Substitutions in a nanobody designed against a Weeksellaceae BACON domain-containing protein

The starting design was a nanobody modelled against the strands and adjoining loops of a BACON domain-containing protein from Weeksellaceae, using all three CDRs and part of its framework. All structures and binding effects here were computed, not measured in a laboratory.

Target sequence: MNFTLPLIASIAILSVFSSCKEREEDPNESLSVAFTVQATPGVKIKSVVTQVGTVQSTKFNVPGTTWSSEPQIVNTSQGAVHLASTAEGTGADSRLIVRIFVNGEQKAVDTANGINLMAKTVVDFNK

Starting nanobody: DVQLQASGGGSVQAGGSLRLSCVASQNIFNFNAMGWYRQVPGSQRERVALIILAFTDYAGSVEGRFTISRDNAKNSIYLQMNNLKPEDSAVYYCRAVGKHDYWGQGTQVTVSS

In silico complex, binder last:
Amino acid sequence: MNFTLPLIASIAILSVFSSCKEREEDPNESLSVAFTVQATPGVKIKSVVTQVGTVQSTKFNVPGTTWSSEPQIVNTSQGAVHLASTAEGTGADSRLIVRIFVNGEQKAVDTANGINLMAKTVVDFNK
Amino acid sequence: DVQLQASGGGSVQAGGSLRLSCVASQNIFNFNAMGWYRQVPGSQRERVALIILAFTDYAGSVEGRFTISRDNAKNSIYLQMNNLKPEDSAVYYCRAVGKHDYWGQGTQVTVSS
Repeated sequence: MNFTLPLIASIAILSVFSSCKEREEDPNESLSVAFTVQATPGVKIKSVVTQVGTVQSTKFNVPGTTWSSEPQIVNTSQGAVHLASTAEGTGADSRLIVRIFVNGEQKAVDTANGINLMAKTVVDFNK
Repeated sequence: DVQLQASGGGSVQAGGSLRLSCVASQNIFNFNAMGWYRQVPGSQRERVALIILAFTDYAGSVEGRFTISRDNAKNSIYLQMNNLKPEDSAVYYCRAVGKHDYWGQGTQVTVSS
């Protein structure tokens, strides 16, 4: 025997749309971007590759254990910014850290450990 | 609009010290990066020091002698320059990069041998 459930309530479909027009994100926003690479003592930074939209820049054999790009203004219409680095460590505790900063905040980071170091990260403006 | 005012330049003998200051007219908390640059007549400006939060980076020629620092309460960055050399003589400019790119007026540093 199947029991029929009673219809309990009419749901008013009317939602309150006094919320506004949802504000679409401005597709042409200018942001400050900086790329940084940092390594533990003795690490040799072999390459740093940055990409802003379709424009790529490569530095080889970076002296020391720190590197930073010139800070630059980037338009979000370019889609994404990428950072990759390779390095040679001295042992298992050697570390390579890559970071992307946007408007004063760290937005992306990656860390590699060991002798054969590779780290990469991205900020995608469409998310 | 943000104004940056650099000061603290002057003349000093080699081996001496100077401290540069750069004061912003608005809150510097929101800048992504701040730094010091220098220019010798006939050359492009070169970056001397960069600060992004706690990250600092220096030109190789000044590493170990110069220190960049930031004081958010005073809307300022500083450049402590120790063991100055004649080749450090230049006009020094501060820079702040956020949603826009801002440059201060220069301050002259002259190091005599």

Numbering runs sequentially along each chain rather than following an antibody scheme. The nanobody's Tyr37, Arg47 and Arg95 gathered around target Glu70, while its Ala33, Leu50 and Val97 lay against target Pro71. In CDR2, Ile52 and Leu53 rested on target Phe101, and Phe55 and Asp57 met the strand carrying target Thr66 and Ser68. Nanobody Asn32 and Gly98 hydrogen bonded to target Ser32. Each trial altered the nanobody and was compared with the reference, meaning the best design up to that point.

Trial 1 changed Arg95 to Asn in CDR3, where the arginine formed a salt bridge with target Glu70. The variant ranked far worse, and no reliable binding pose emerged. Asparagine is short and neutral, so it probably could neither reach the carboxylate nor balance its charge.

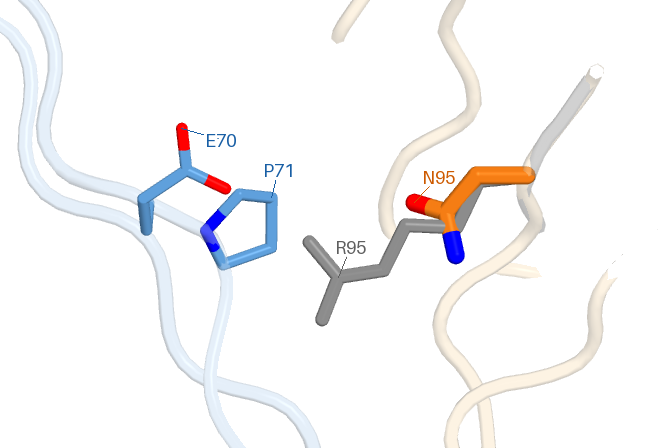
Arg95 to Asn, overlaid on the earlier pose by target Glu70 and Pro71, with the old side chain gray, the new one orange and target residues blue. In every panel, a dashed line is a polar contact in that particular model; some don't hold up in repeat predictions, and the text doesn't count them.

Trial 2 changed Asn32 to Ala in CDR1. The asparagine had hydrogen bonded to target Ser32 and the Gly104 backbone, and also pressed against target Asn103. The modelled interface improved, and this became the reference. Alanine only brushed target Asn103 and Gly104, so the contacts did not explain the gain. Possibly the hydrogen bonds had not repaid the cost of stripping water from an amide in a tight space.

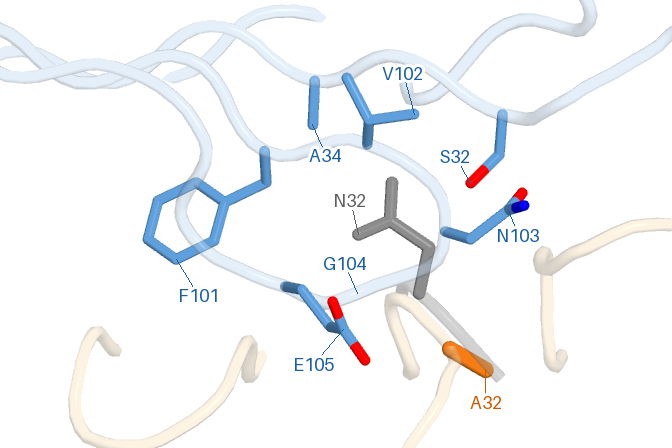
Asn32 to Ala near target Ser32, Asn103 and Gly104.

Trial 3 combined Ala54 to Asp and Phe55 to Tyr in CDR2. Ala54 had no consistent contact, while Phe55 lay across target Thr36, Gln38, Thr66 and Ser68. The pair ranked better and was carried forward. Tyr55 lost the contact with Thr66 but hydrogen bonded to Ser68, and Asp54 stayed clear of the target. Nearby, nanobody Arg47 gave up a hydrogen bond to target Ser68 and settled against Glu70, while Leu53 shifted from target Phe101 to Gly104. A hydroxyl plausibly suited this polar strand surface, though neither substitution was tested alone.

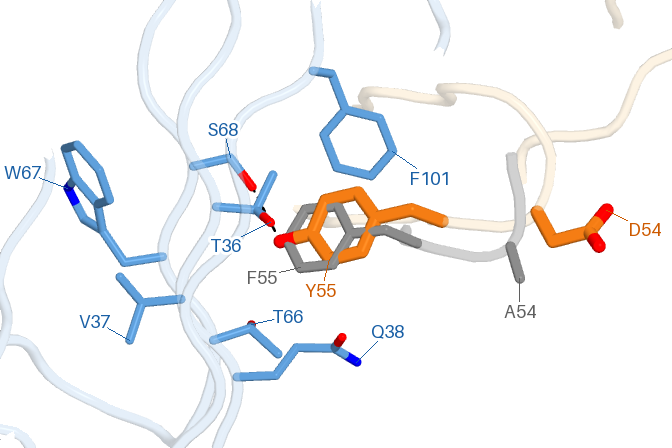
Phe55 to Tyr and Ala54 to Asp, with target Thr36, Gln38, Thr66 and Ser68.

Trial 4 paired Ile52 to Asp with Asp57 to Val. Ile52 had rested on target Phe101 and Gly104, and Asp57 had hydrogen bonded to target Thr66 and Ser68. The result ranked far worse, without a dependable pose. Either substitution could have been responsible, since one put a charge against an aromatic ring and the other left target hydroxyls without their partner.

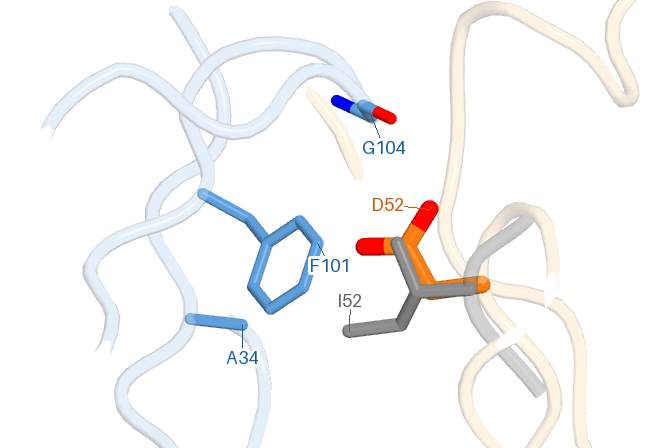
Ile52 to Asp, overlaid on the earlier pose near target Ala34, Phe101 and Gly104.

Trial 5 changed Leu53, which leaned on target Gly104, to Tyr. The ranking was essentially unchanged, and the reference stayed. The tyrosine only grazed Gly104, suggesting that this position had room for a ring but little to offer it.

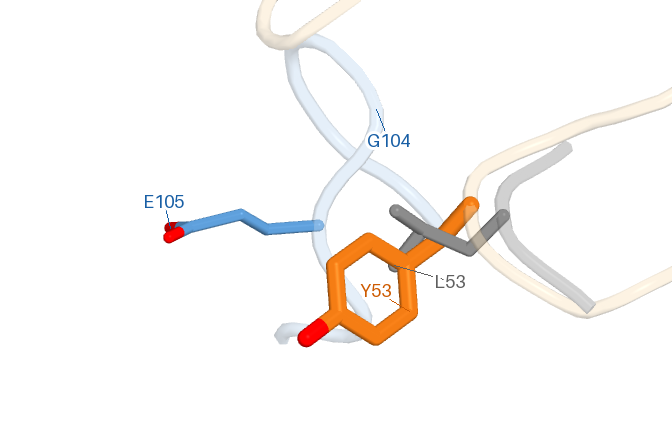
Leu53 to Tyr beside target Gly104 and Glu105.

Trial 6 combined Leu53 to Thr with Arg95 to Asn, replacing the side chains that met target Gly104 and Glu70, respectively. It ranked far worse and could not be placed with confidence. Arg95 to Asn had done the same alone, so the missing salt bridge was the likely cause, and little could be learned about the threonine.

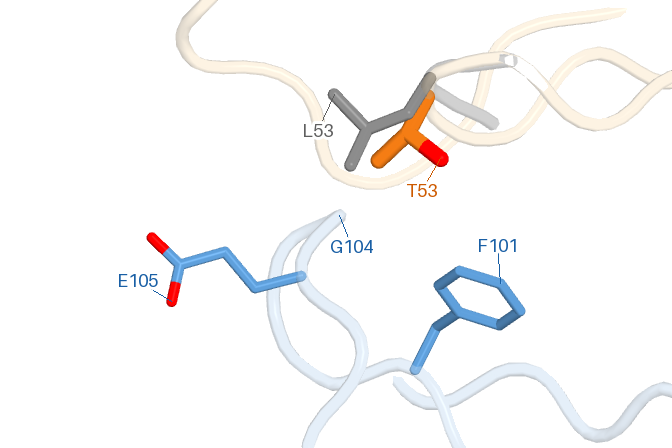
Leu53 to Thr, overlaid on the earlier pose near target Phe101, Gly104 and Glu105.

Trial 7 changed Gly98 to Gln and Lys99 to Leu in CDR3. Both had lightly touched target Ile73 and Asn103, with the glycine also near target Leu31 and Ser32 and the lysine near target Ser30. This variant ranked far worse, and its pose was uncertain. Glycine permits close approach and backbone angles that other residues resist, so a side chain may have disturbed the loop. Losing the lysine's charge could also have mattered.

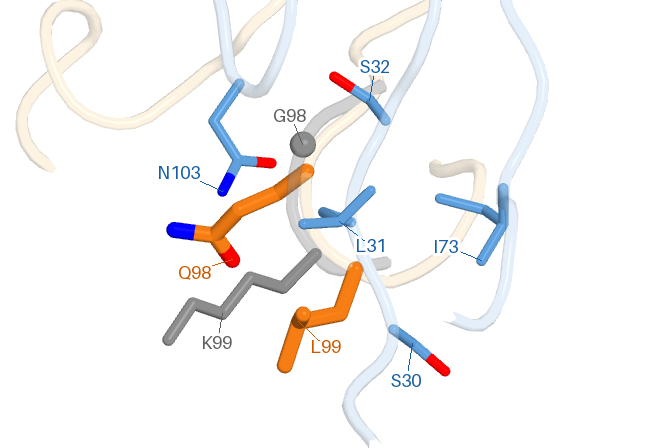
Gly98 to Gln and Lys99 to Leu, overlaid on the earlier pose near target Ser30, Ser32, Ile73 and Asn103.

Trial 8 joined Ala32 to Gln with Lys99 to Gln. The alanine had skimmed target Asn103 and Gly104, and the lysine target Ser30, Ile73 and Asn103. Together they ranked far worse, with no convincing pose. Glutamine may have crowded position 32, where shrinking the side chain had helped, but this trial also removed the positive charge at 99.

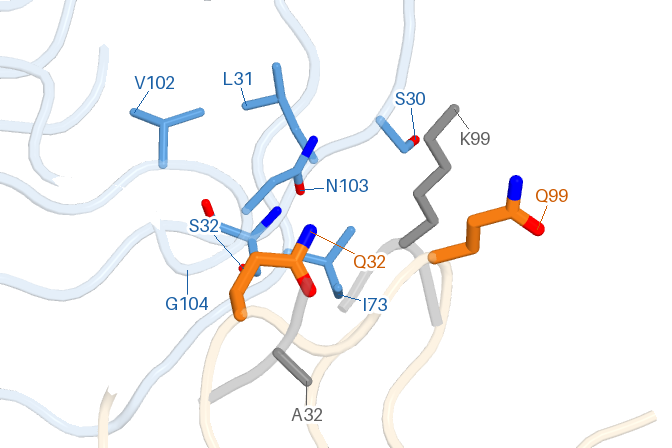
Ala32 to Gln and Lys99 to Gln, overlaid on the earlier pose near target Ser30, Ser32, Asn103 and Gly104.

Trial 9 tested Ile52 to Ser and Asp57 to Asn, at the contact with target Phe101 and Gly104 and the hydrogen bonds to target Thr66 and Ser68, respectively. The design ranked far worse and yielded no trustworthy pose. Serine offers little nonpolar surface to a ring, and asparagine accepts hydrogen bonds less strongly than aspartate. Their effects could not be separated.

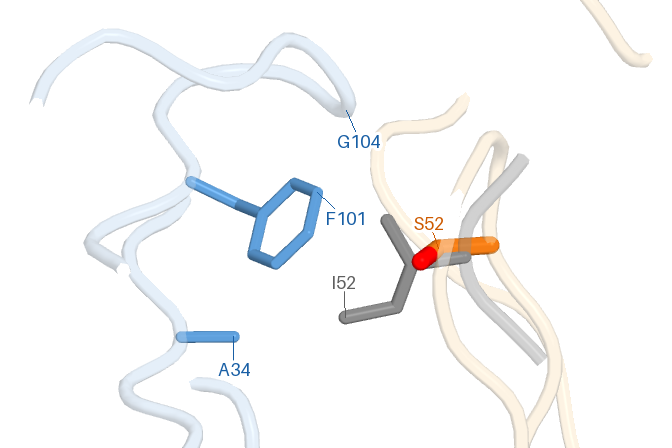
Ile52 to Ser, overlaid on the earlier pose near target Ala34, Phe101 and Gly104.

Trial 10 changed Arg95 to Trp and Gly98 to Glu. The arginine had paired with target Glu70, and the glycine had sat lightly against target Ser32 and its surroundings. The ranking was far worse, and no pose was well supported. Tryptophan cannot form the salt bridge, which may have been enough, although the glutamate also added bulk and charge where there had been no side chain.

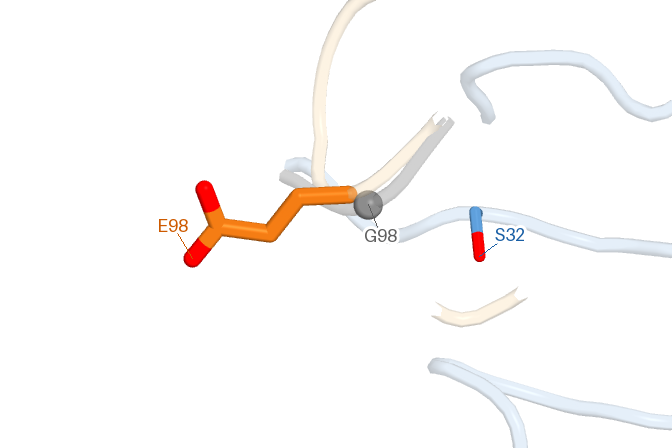
Gly98 to Glu, overlaid on the earlier pose beside target Ser32.

Trial 11 combined Phe31 to Leu with Leu50 to Trp. Phe31 had made only glancing contact with target Asn103 and Gly104, whereas Leu50 sat against target Pro71. The combination ranked far worse, leaving the binding mode in doubt. An indole too large for the space around the proline seemed the likelier cause, but it was not isolated.

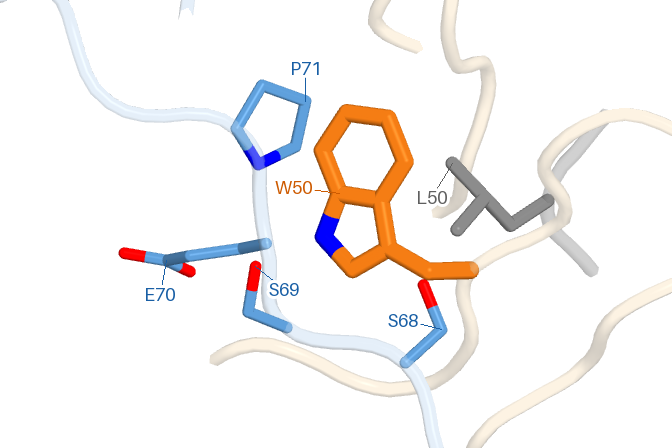
Leu50 to Trp near target Ser68, Ser69, Glu70 and Pro71.

Trial 12 changed Phe31 to Gln and Leu53 to Gly, replacing a ring at the edge of target Asn103 and Gly104 and a leucine resting on Gly104. The modelled interface improved, and both substitutions entered the reference. The new residues hardly touched that loop, but nanobody Tyr55 now reached target Phe101. Glycine may have let CDR2 settle differently, or glutamine may have suited a largely exposed position better than phenylalanine.

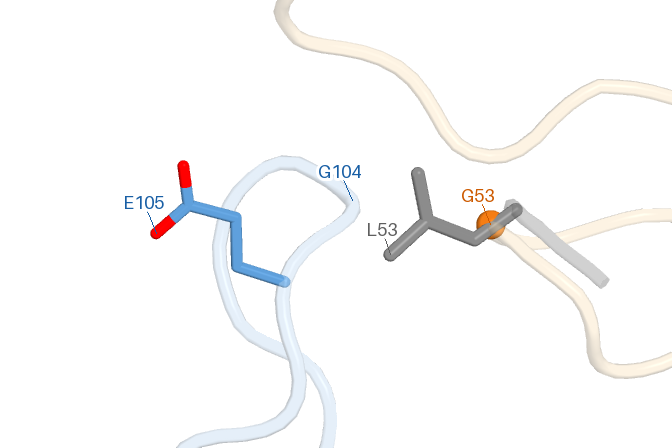
Leu53 to Gly beside target Gly104 and Glu105.

Trial 13 paired Asn30 to Ser with Tyr55 to Ile. Asn30 had just brushed target Asn103, while Tyr55 lay on target Thr36 and Phe101 and hydrogen bonded to target Ser68. The modelled interface deteriorated sharply. The serine kept its faint contact, and Ile55 still met Thr36 and Phe101, but the hydrogen bond was gone. Nanobody Ile52 also slid from target Gly104 toward Ala34. Loss of the tyrosine's ring and hydroxyl was the more plausible explanation.

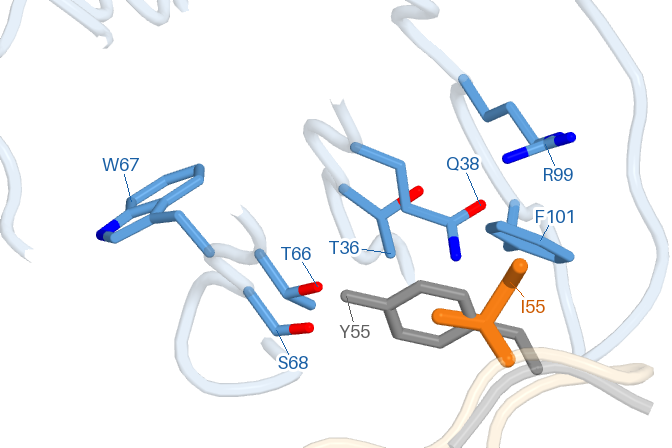
Tyr55 to Ile among target Thr36, Ser68 and Phe101.

Trial 14 changed Leu50 to Met and Val97 to Phe. Both original residues lay against target Pro71, and the Val97 backbone hydrogen bonded to target Ser32. The variant ranked far worse. Met50 stayed on the proline, and Phe97 spread across target Ser32, Pro71, Gln72 and Ile73. However, the backbone bond passed to nanobody Gly98, Ala33 left the proline, and Tyr55 left target Phe101. The larger ring may have wedged the nanobody out of its fit, though the methionine could have contributed.

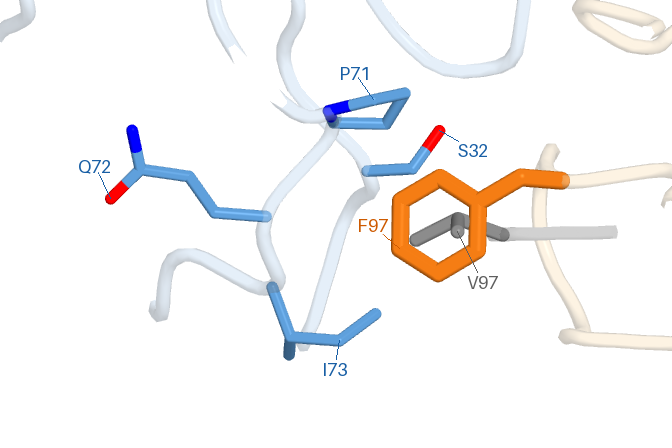
Val97 to Phe against target Ser32, Pro71, Gln72 and Ile73.

Trial 15 changed Gln31, at the fringe of target Asn103 and Gly104, to His. It ranked about level with the reference and was not adopted. Histidine made the same slight contacts, and nanobody Tyr55 added some packing against target Ser68. Position 31 seemed to accept either polar side chain.

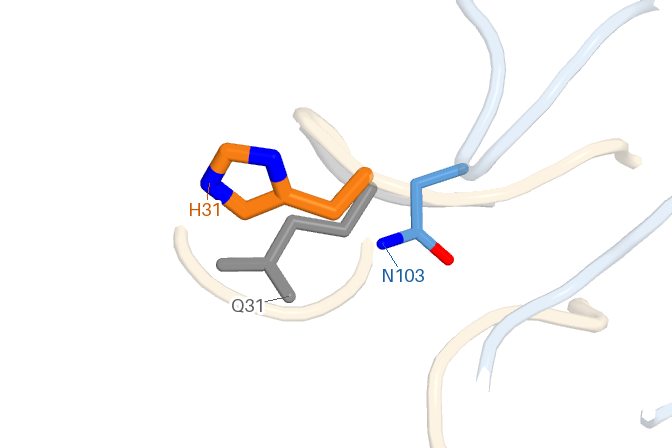
Gln31 to His near target Asn103.

Trial 16 changed Asp57 to Leu, at the side chain that hydrogen bonded to target Thr66 and to both the hydroxyl and backbone of target Ser68. The modelled interface deteriorated greatly. Leucine lay against target Trp67 and Ser68 without those bonds, and nanobody Tyr55 lost its own bond to Ser68. The carboxylate apparently anchored a polar network that nonpolar contact could not replace, which could also account for trials 4 and 9.

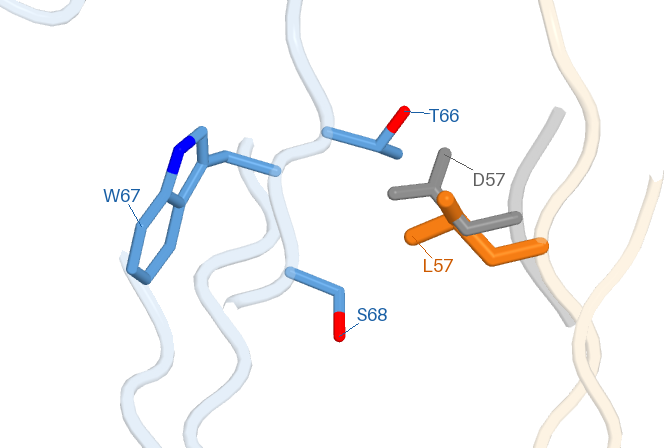
Asp57 to Leu beside target Thr66, Trp67 and Ser68.

Trial 17 combined Ala32 to Ser with Asp101 to Tyr in CDR3. The alanine had lightly touched target Asn103 and Gly104, and the aspartate target Ile73. The ranking hardly moved, so the reference was retained. The serine behaved much like alanine, while the tyrosine lay on target Gln72 and Ile73 and hydrogen bonded to the Ile73 backbone. These added contacts brought no net predicted benefit, perhaps because they sat at the rim.

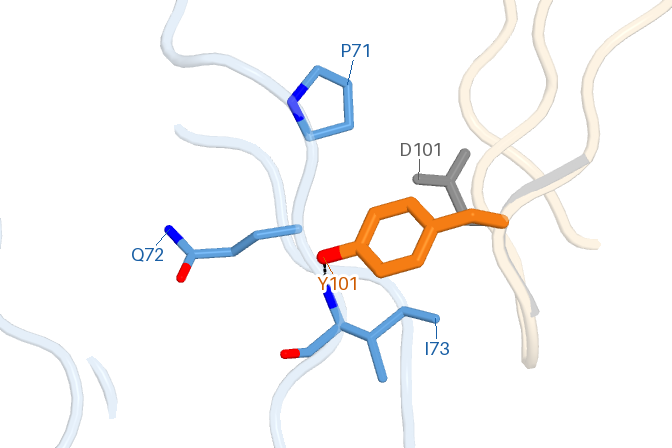
Asp101 to Tyr near target Pro71, Gln72 and Ile73.

Trial 18 changed Lys99 to Glu. The lysine had been loosely in touch with target Glu29, Ser30, Ile73 and Asn103. This single substitution ranked far worse. The glutamate kept those faint contacts except the one with Glu29, suggesting repulsion where there had been attraction. A useful positive charge here would also fit trials 7 and 8, which both removed it.

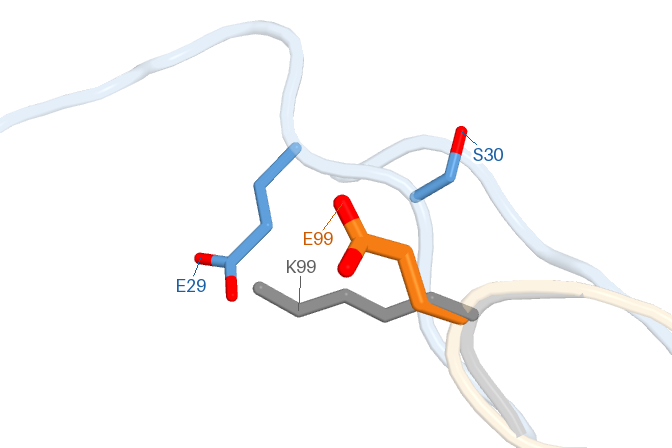
Lys99 to Glu near target Glu29 and Ser30.

Trial 19 paired Tyr55 to Glu with Asp101 to Leu. The tyrosine had met target Thr36, Phe101 and Ser68, and the aspartate had grazed target Ile73. The modelled interface deteriorated markedly. Glu55 formed a salt bridge with target Arg99 and a hydrogen bond to Thr36, and Leu101 rested on Ile73. But target Ser68 lost hydrogen bonds to nanobody positions 55 and 57, target Ser32 lost its bond to Val97, and Ile52 left target Gly104. The new salt bridge may have drawn the nanobody out of position, although the leucine's part was unresolved.

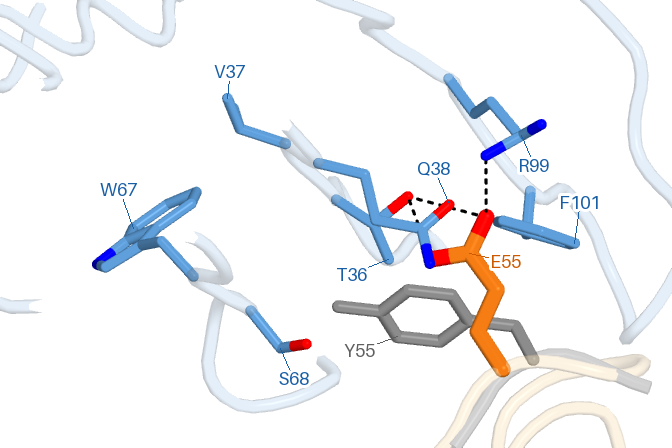
Tyr55 to Glu among target Thr36, Ser68, Arg99 and Phe101.

The best design overall came from trial 12 and carried Phe31 to Gln, Asn32 to Ala, Leu53 to Gly, Ala54 to Asp and Phe55 to Tyr. It ranked far better than the start, and its interface was predicted with confidence.

Final nanobody: DVQLQASGGGSVQAGGSLRLSCVASQNIFNQAAMGWYRQVPGSQRERVALIIGDYTDYAGSVEGRFTISRDNAKNSIYLQMNNLKPEDSAVYYCRAVGKHDYWGQGTQVTVSS

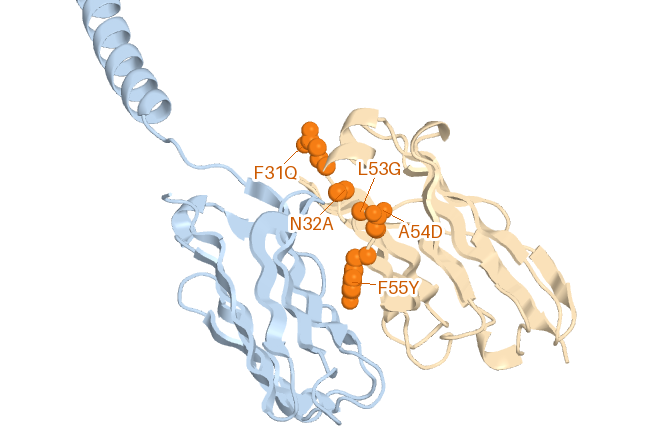
The final complex, with the target pale blue, the nanobody pale orange and side chains that differ from the start as orange spheres.

For this target, the predictions favored meeting its Glu70 with nanobody Arg95, supported by framework Tyr37 and Arg47, and meeting its Thr66 and Ser68 with a carboxylate at 57. They also favored a positive charge at 99, near target Glu29. Single substitutions backed the choices at 95, 57 and 99, while the framework residues were never varied.

With less direct evidence, they favored tyrosine at 55 to span target Thr36, Ser68 and Phe101, an aliphatic residue at 52 against Phe101, and the compact set of Ala33, Leu50 and Val97 around target Pro71. Small residues suited nanobody position 32, and glycine remained the safest choice at 98. Positions 31 and 53 allowed more freedom.

The predictions argued against removing the charge at 95 or 57, reversing it at 99, and probably against crowding target Pro71 with large rings. New contacts, even a salt bridge, brought no predicted gain when established ones around target Ser68 or Pro71 were given up.